# Designing a minibinder against NAD(P)H-dependent oxidoreductase subunit E

A binder at this site has to cover aromatic and aliphatic side chains while accommodating the acidic and basic groups among them. Burying nonpolar surface is generally favorable, but stripping water from a charge is costly unless a partner takes its place. The target is NAD(P)H-dependent oxidoreductase subunit E from a Planctomycetota bacterium, and the sequence may represent one domain of it.

Target sequence: MSHPDAHVRNRDLPPIPGPLPVEIRERIFSLIPRYPSKQAVTLPALHLVQDKLRCVPRWAVEEISDILDLSPAEVHDTMSFYGFFRDESDRLGVRRLWVCRSLACALRGADGLLEKASELLGVPVGGTTSDGTLTLELAECLGACEGAPACMIDDEHVHDISDESRMRDLVQRLRNASTGPA

Starting minibinder, 92 residues: GRLDFYLERLRKYLGDDFAFEFMFEIEMAAREVRRRFRAGEISIEELAEFYRELIRLAKDVAANSGSREVRRMLYELAKWISKRLREVEARQ

In silico complex, binder last:
């Protein structure tokens, strides 16, 4: 049942060149007066970088540390505390598909859906498709139990993914949207 | 509970304009609560209760936010807190 295109590792992609885009750097600077310390700006700075680059390259950690007058180790400590952030070898796709495994979703059959999504996409949980369009994630709770089993595309809920056919349709729509003219 | 101090501090940041401050304060509180738990100063039951309250607060802020960026960050945070809570509950 494995996908014919077998999972391709993110780490084989060419390096993302620096420096940070000017607009990202400017947004990080604009946050400094809003926070009690420059250390407190680290988390939103990391989010801004990952949103743009789909990962946090090592050179971006260095740039954040320079902007905030912190050591790279201090930035990395925040980065590793949460586990949200991907390094350059494990980049996020254009979108993230979250499949809920909460108790409510499990009672309505969600366990098989995560395995089906993994099969359809050809990636393990946490993996990104070889074309870079989708990352598959497991969620413990999405806050949408009344529409379980629930999925989320980035930050938008998708309800009533009740069987493999509906999961297949969702995956097809996401891949078509990512490859169409945008 | 004995962790009300941390929760009271977080309540100062429940407005729409404070989302990043809220997330920073959650990080600081979570680091300190975890340190105290590892030091034996906080029971596993108190830690679980703290995480449950954090999830409730994060949902409240998300429900009141009109900002897509803020909602996304709060969903990321809620997923992280929920994972931590499940790990704690598995130890009980």
């Amino acid at each position: 049942m494995s996908h014919p295109d077998a999972h391709v590792r993110n780490r084989d992609l060419p390096p993302i060149p620096g420096p940070l885009p000017v607009e990202i750097r400017e947004r990080i600077f604009s946050l400094i007066p809003r926070y009690p310390s420059k250390q407190a700006v680290t988390l939103p700075a990391l989010h801004l970088v990952q949103d743009k680059l789909r990962c946090v390259p090592r050179w971006a950690v260095e740039e954040i540390s320079d902007i905030l007058d912190l050591s790279p180790a201090e930035v990395h400590d925040t980065m590793s505390f949460y586990g949200f952030f991907r390094d350059e070898s494990d980049r996020l796709g254009v979108r993230r598909l979250w499949v809920c495994r909460s108790l409510a979703c499990a009672l309505r059959g969600a366990d098989g859906l995560l395995e089906k999504a993994s099969e359809l996409l050809g990636v393990p949980v946490g993996g990104t498709t070889s074309d870079g369009t989708l990352t598959l994630e497991l969620a413990e709770c999405l806050g949408a139990c009344e529409g379980a089993p629930a999925c989320m595309i980035d930050d938008e809920h998708v309800h009533d993914i009740s069987d493999e056919s509906r999961m297949r349709d969702l995956v097809q729509r996401l891949r078509n949207a990512s490859t169409g003219p945008a | 509970g004995r962790l009300d101090f941390y929760l009271e501090r977080l309540r100062k940041y429940l407005g729409d304009d404070f989302a990043f401050e809220f997330m920073f304060e959650i990080e600081m509180a979570a680091r300190e609560v975890r340190r105290r738990f590892r030091a034996g100063e906080i029971s596993i039951e108190e830690l679980a209760e703290f995480y449950r309250e954090l999830i409730r607060l994060a949902k409240d802020v998300a429900a009141n936010s009109g900002s897509r960026e803020v909602r996304r960050m709060l969903y990321e945070l809620a997923k992280w807190i929920s994972k931590r809570l499940r790990e704690v509950e598995a130890r009980q």

All structures and outcomes here come from a structural model, so they are plausible predictions that no measurement has confirmed. Each variant is made from the baseline, the best design so far, and compared with it.

The starting binder uses mainly its second and fourth helices. Helix 2 runs from the target's Tyr35 and Leu43 to its Phe81 and Tyr82, while helix 4 extends across the target strands carrying Arg96, Trp98 and Met152.

## Helix 2 and the charged face of helix 4

E27R/E76Q is predicted to impair binding. In the baseline, binder Glu27 lies against target Phe81 and Tyr82 and hydrogen-bonds to the latter, and binder Glu76 forms a salt bridge with target Arg96. The mutations reverse one charge and remove the other. The model cannot place this variant reliably, so the loss of those pairings is only a possible cause.

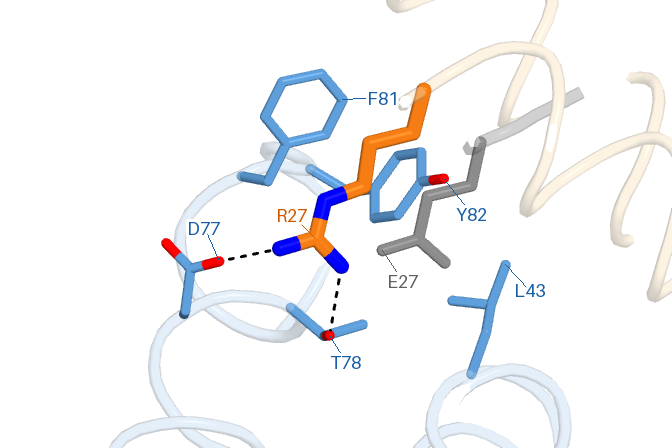
E27R, with the old side chain in gray, the new one in orange, and target Leu43, Asp77, Thr78, Phe81 and Tyr82 in blue. The close-ups each come from a single predicted structure, whose polar contacts are dashed; the text counts only contacts that most of the models share.

F20L/R68N leaves predicted binding about unchanged and is not kept. Binder Phe20 touches target Leu31, Tyr35 and Pro44, whereas the smaller leucine keeps only Tyr35, adding a backbone hydrogen bond to it. Binder Asn68 rests on target Asp155 as the arginine did, and binder Arg72 comes near the like charge of target Arg96. This pose appears to tolerate both smaller side chains.

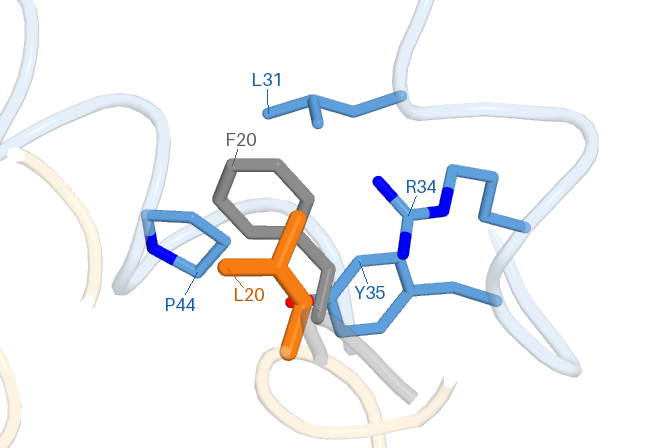
F20L beside target Leu31, Arg34, Tyr35 and Pro44.

F24N/R68H comes out behind in the prediction. Binder Phe24 originally covers target Pro36 and Ala40, a nonpolar patch that a small amide should suit poorly. The variant has no dependable pose, however, and the histidine replacing binder Arg68 beside target Asp155 may also contribute.

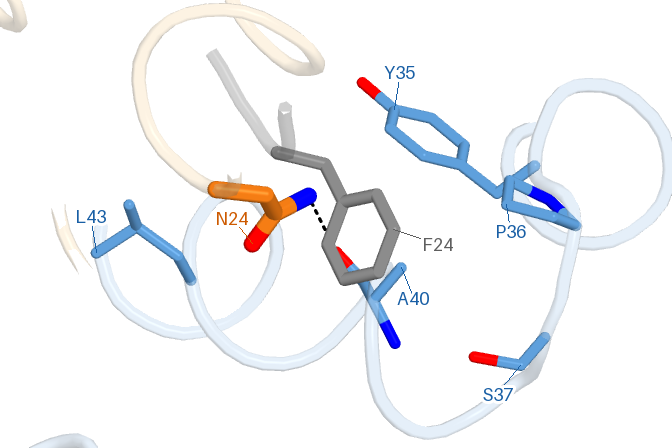
F24N among target Tyr35, Pro36, Ser37, Ala40 and Leu43.

With R31H/R68Y, the prediction is again for impaired binding. Binder Arg31 pairs with target Asp77 and lies along Phe81, and a shorter, mostly neutral histidine is unlikely to do both. The model gives no trustworthy contacts for it or for binder Tyr68.

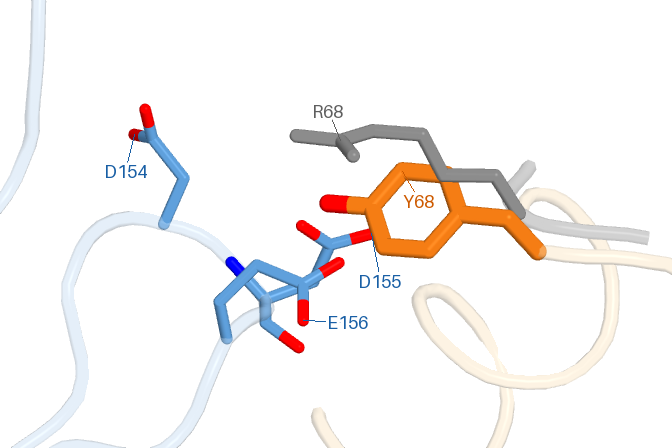
R68Y near target Asp154, Asp155 and Glu156, with the variant laid onto the baseline pose.

R31M/R68K also falls behind the baseline in the prediction. Lysine preserves the positive charge at binder position 68, while methionine at 31 offers a flexible chain with no charge for target Asp77. Losing that salt bridge is a reasonable explanation, though the placement is too uncertain to confirm it.

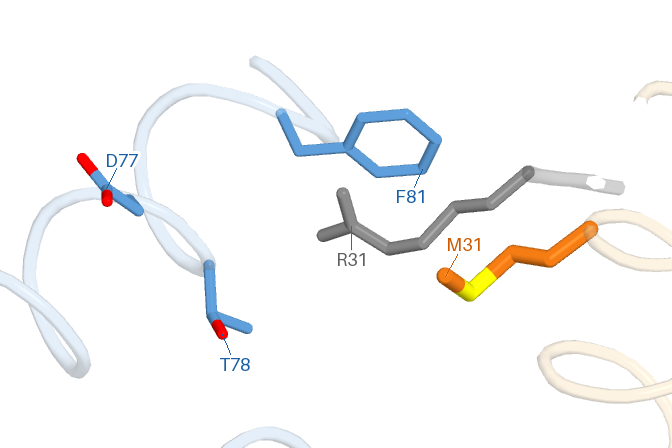
R31M next to target Asp77, Thr78 and Phe81.

The model expects R31D/R68Y to impair binding. Aspartate puts a negative charge where binder Arg31 met target Asp77, and no reliable pose emerges. Every replacement of Arg31 accompanies a mutation at binder position 68, so its role is not isolated, but the earlier tolerance of Asn68 points toward Arg31 as the more sensitive residue.

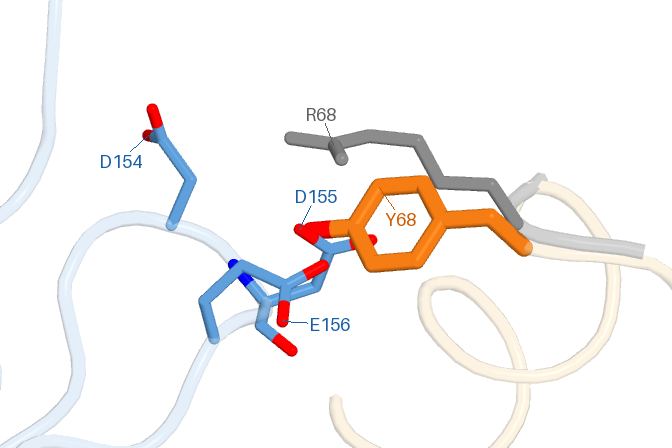
R68Y from the R31D/R68Y variant, superposed on the baseline pose beside target Asp154, Asp155 and Glu156.

E21R/R72I comes out roughly level in the prediction, so the starting design remains the baseline. Binder Glu21 only grazes target Arg34 and Tyr35, and its replacement rests on Pro36. Binder Ile72 gives up the arginine's salt bridge to target Asp51 but stays against Asp155.

The binder also shifts, bringing its Met73 onto target Leu43 and its Tyr75 onto target Trp98 and Leu142, while its Arg86 stops packing against target Glu140. The added nonpolar contact may offset the losses.

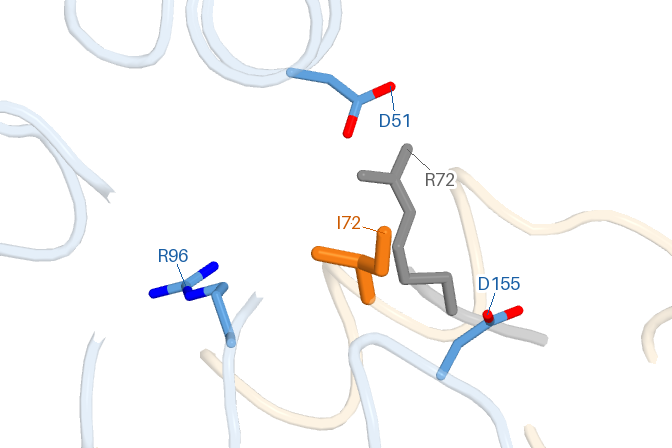
R72I with target Asp51, Arg96 and Asp155.

## The aromatic patch around target Phe81 and Phe84

E27Y/E76M is predicted to improve binding greatly and becomes the baseline. Binder Tyr27 gives up the glutamate's hydrogen bond to target Tyr82 and lies across Asp77, Thr78 and Phe81. At binder position 76, the salt bridge to target Arg96 gives way to methionine packing against Phe84 and Trp98. Methionine's flexible, polarizable side chain generally fits well against aromatic rings.

The binder settles into a different pose, with its Phe20 on target Leu43 and His47 and a backbone hydrogen bond between its Met23 and target Tyr82. Binder Arg31 leaves target Phe81, and the salt bridges from binder Glu69 and Arg72 to target Arg27 and Asp51, respectively, disappear. Covering the aromatic patch with uncharged side chains probably outweighs these losses, although neither mutation can be credited alone.

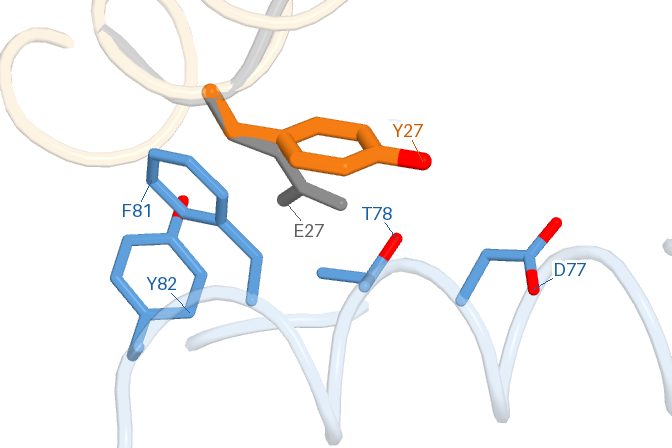
E27Y against target Asp77, Thr78, Phe81 and Tyr82, with the old binder laid onto the new pose.

Y75M/W80T comes out ahead in the prediction, and both mutations are carried forward. Binder Tyr75 sits on target Cys141 and Leu142 in the baseline, while the methionine meets Glu140 and Leu142. Binder Trp80 spans target Phe81, Tyr82 and Gly83, whereas the much smaller threonine touches Tyr82 and hydrogen-bonds to its backbone.

Binder Leu77 and Arg84 now reach target Phe81, and binder Met28 reaches target Gln39. Some contacts go, including the hydrogen bond from binder Lys79 to the backbone of target Leu138. One reading is that removing bulky rings lets neighboring side chains close in on the target.

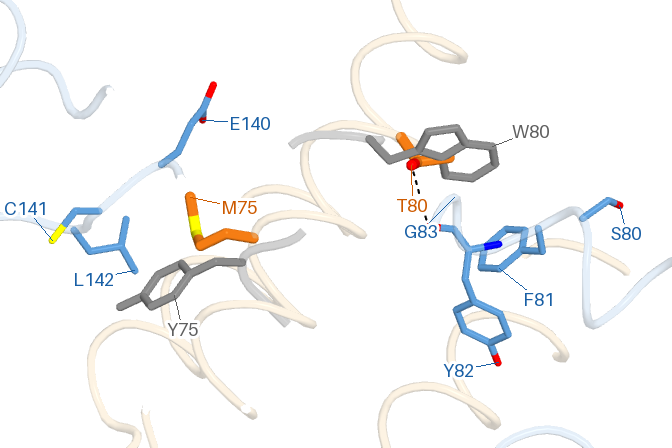
W80T and Y75M with target residues Ser80 to Gly83 and Glu140 to Leu142.

## The acidic loops and the surface around target His47

The prediction puts R68P/K79R ahead, making it the new baseline. Binder Lys79 only brushes target Leu138, but the longer arginine forms a salt bridge with Glu140. At binder position 68, proline keeps the arginine's contact with target Met152 and drops the one with His157. The new charge pair is the more visible explanation, though proline, which is often tolerated near the start of a helix, could help by stiffening the backbone.

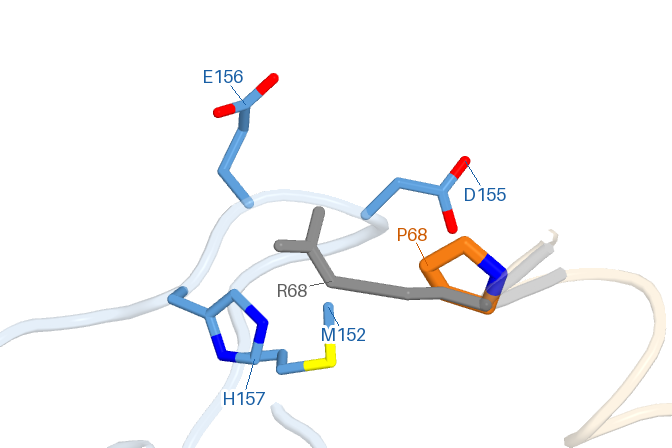
R68P near target Met152, Asp155, Glu156 and His157.

M73Y/L77F is predicted to impair binding severely. Binder Met73 lies on target Phe84, and the tyrosine meets His47 instead. Binder Phe77 touches target Phe81 and Tyr82 just as leucine did, so its extra bulk finds no new partner.

Contacts appear elsewhere, such as binder Met23 on target Tyr82, but binder Phe24, Ile26 and Met28 lose target Leu43, Phe81 and Gln39, respectively. The rigid rings on helix 4 may be disturbing the fit of helix 2.

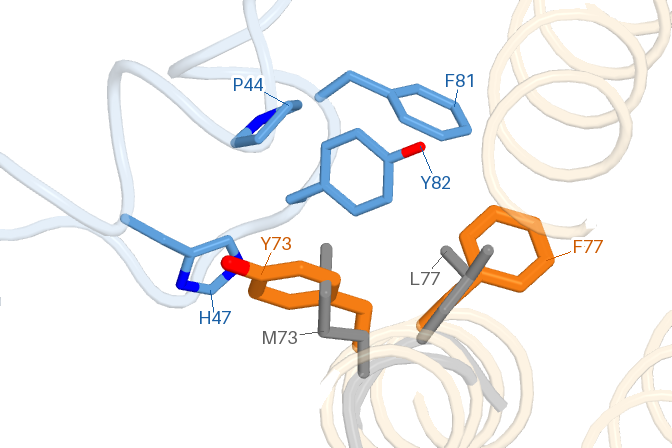
L77F and M73Y with target Pro44, His47, Phe81 and Tyr82, the old binder superposed on the new pose.

F20Y/R72L comes out behind in the prediction. Binder Tyr20 retains the phenylalanine's contacts with target Leu43, Pro44 and His47 and adds Tyr35. Binder Arg72 lies along target Trp98, hydrogen-bonds to the backbone of Asp154 and pairs with Asp155. Leucine keeps Trp98 and reaches target Met152, but can make neither polar interaction.

The bridge from binder Arg79 to target Glu140 is lost too, so poorer pairing with the acidic loops is a plausible cause. Isoleucine was tolerated at binder position 72 in the starting design, where the arginine had a different set of contacts.

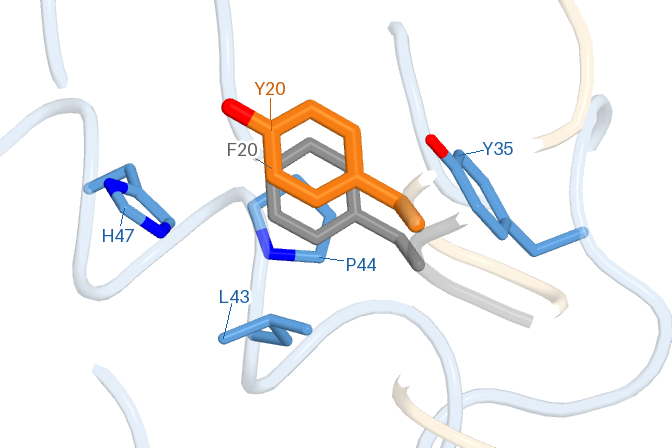
F20Y among target Tyr35, Leu43, Pro44 and His47.

## Target Asp77, Glu140 and Asp155

For Y27K/R79G, the model predicts a large impairment of binding. Binder Lys27 looks well accommodated: it keeps the tyrosine's packing against target Phe81 and Tyr82, pairs with Asp77 and hydrogen-bonds to Thr78. Binder Arg31 also gains a bridge to target Asp77.

Binder Gly79, however, scarcely reaches target Glu140, the arginine's former partner, and glycine tends to destabilize helices. Binder Phe24, Ile26 and Met28 each lose packing as well. The new polar contacts apparently cannot make up the difference.

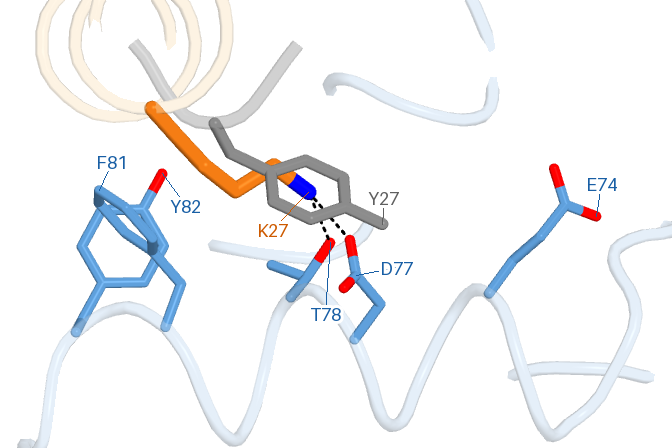
Y27K beside target Glu74, Asp77, Thr78, Phe81 and Tyr82.

R72W/R79H lands far behind in the prediction. Binder Trp72 keeps the hydrogen bond to the backbone of target Asp154 and touches Phe84, Met152 and Asp155, but leaves Trp98. Binder His79 hydrogen-bonds to the target backbone at Leu138 and Glu140.

Both arginines' salt bridges are gone, along with the packing of binder Phe24 on target Leu43 and binder Met28 on target Gln39. Although binder Arg86 picks up target Glu140, the result suggests that hydrogen bonds are a poor substitute for charge at binder positions 72 and 79.

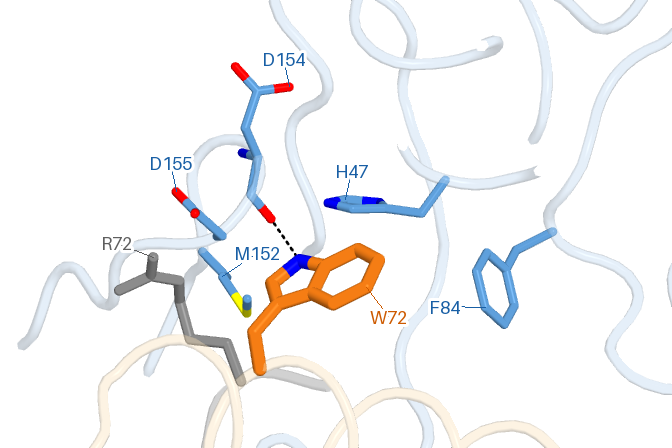
R72W with target His47, Phe84, Met152, Asp154 and Asp155, the old binder laid onto the new pose.

Y27E/R79L is predicted to impair binding. The restored binder Glu27 hydrogen-bonds to target Thr78 and touches Phe81, but lacks the tyrosine's contacts with Asp77 and Tyr82. Binder Leu79 rests on target Trp98 and Ala139 in place of the bridge to Glu140. The pose shifts, moving binder Phe20 from target Leu43 and His47 to Tyr35 and Ala40. Either the lost ring or the lost charge pair could be responsible.

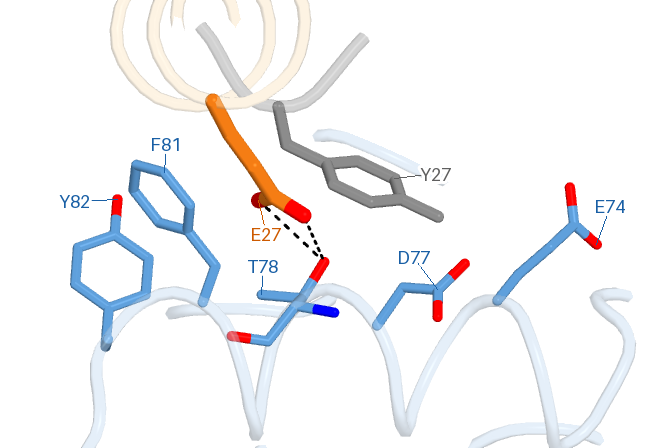
Y27E next to target Glu74, Asp77, Thr78, Phe81 and Tyr82.

## The whole interface

The best design carries E27Y/R68P/Y75M/E76M/K79R/W80T. It comes out far ahead of the start in the prediction, and its interface is modelled with confidence.

Final sequence: GRLDFYLERLRKYLGDDFAFEFMFEIYMAAREVRRRFRAGEISIEELAEFYRELIRLAKDVAANSGSPEVRRMLMMLARTISKRLREVEARQ

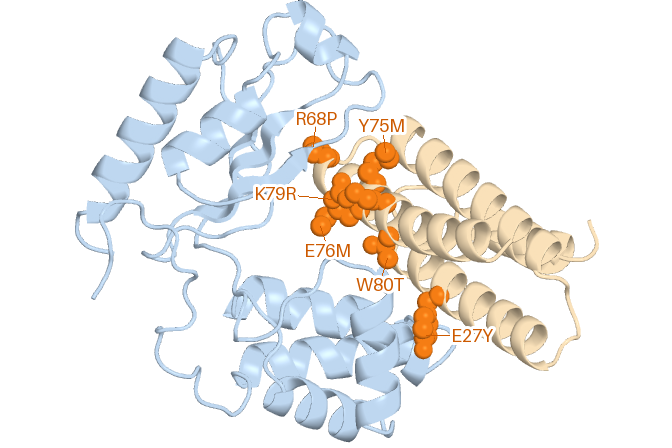
The final complex, with the target in pale blue, the binder in pale orange and the side chains that differ from the start as orange spheres.

The predictions favor a largely uncharged center. On binder helix 2, Phe20, Met23 and Phe24 surround target Leu43, and binder Tyr27 covers target Asp77, Thr78, Phe81 and Tyr82. On helix 4, the flexible, nonpolar Met73, Met76 and Leu77 fit against the target's aromatic rings, and the small Thr80 bonds to the backbone of target Tyr82. Binder Met75 and Pro68 cover target Leu142 and Met152, respectively.

At the edge, the predictions favor long, positive side chains, with binder Arg72 facing target Asp155 and binder Arg79 facing target Glu140. Because the mutations come in pairs, preferences at single positions remain inferences. With that limit, the predictions argue against a charge at binder position 27, a small polar residue at 24, rings at 73 and 77 together, and removing the arginines that pair with target acids, whether Arg31 in the starting pose or Arg72 and Arg79 in the final one.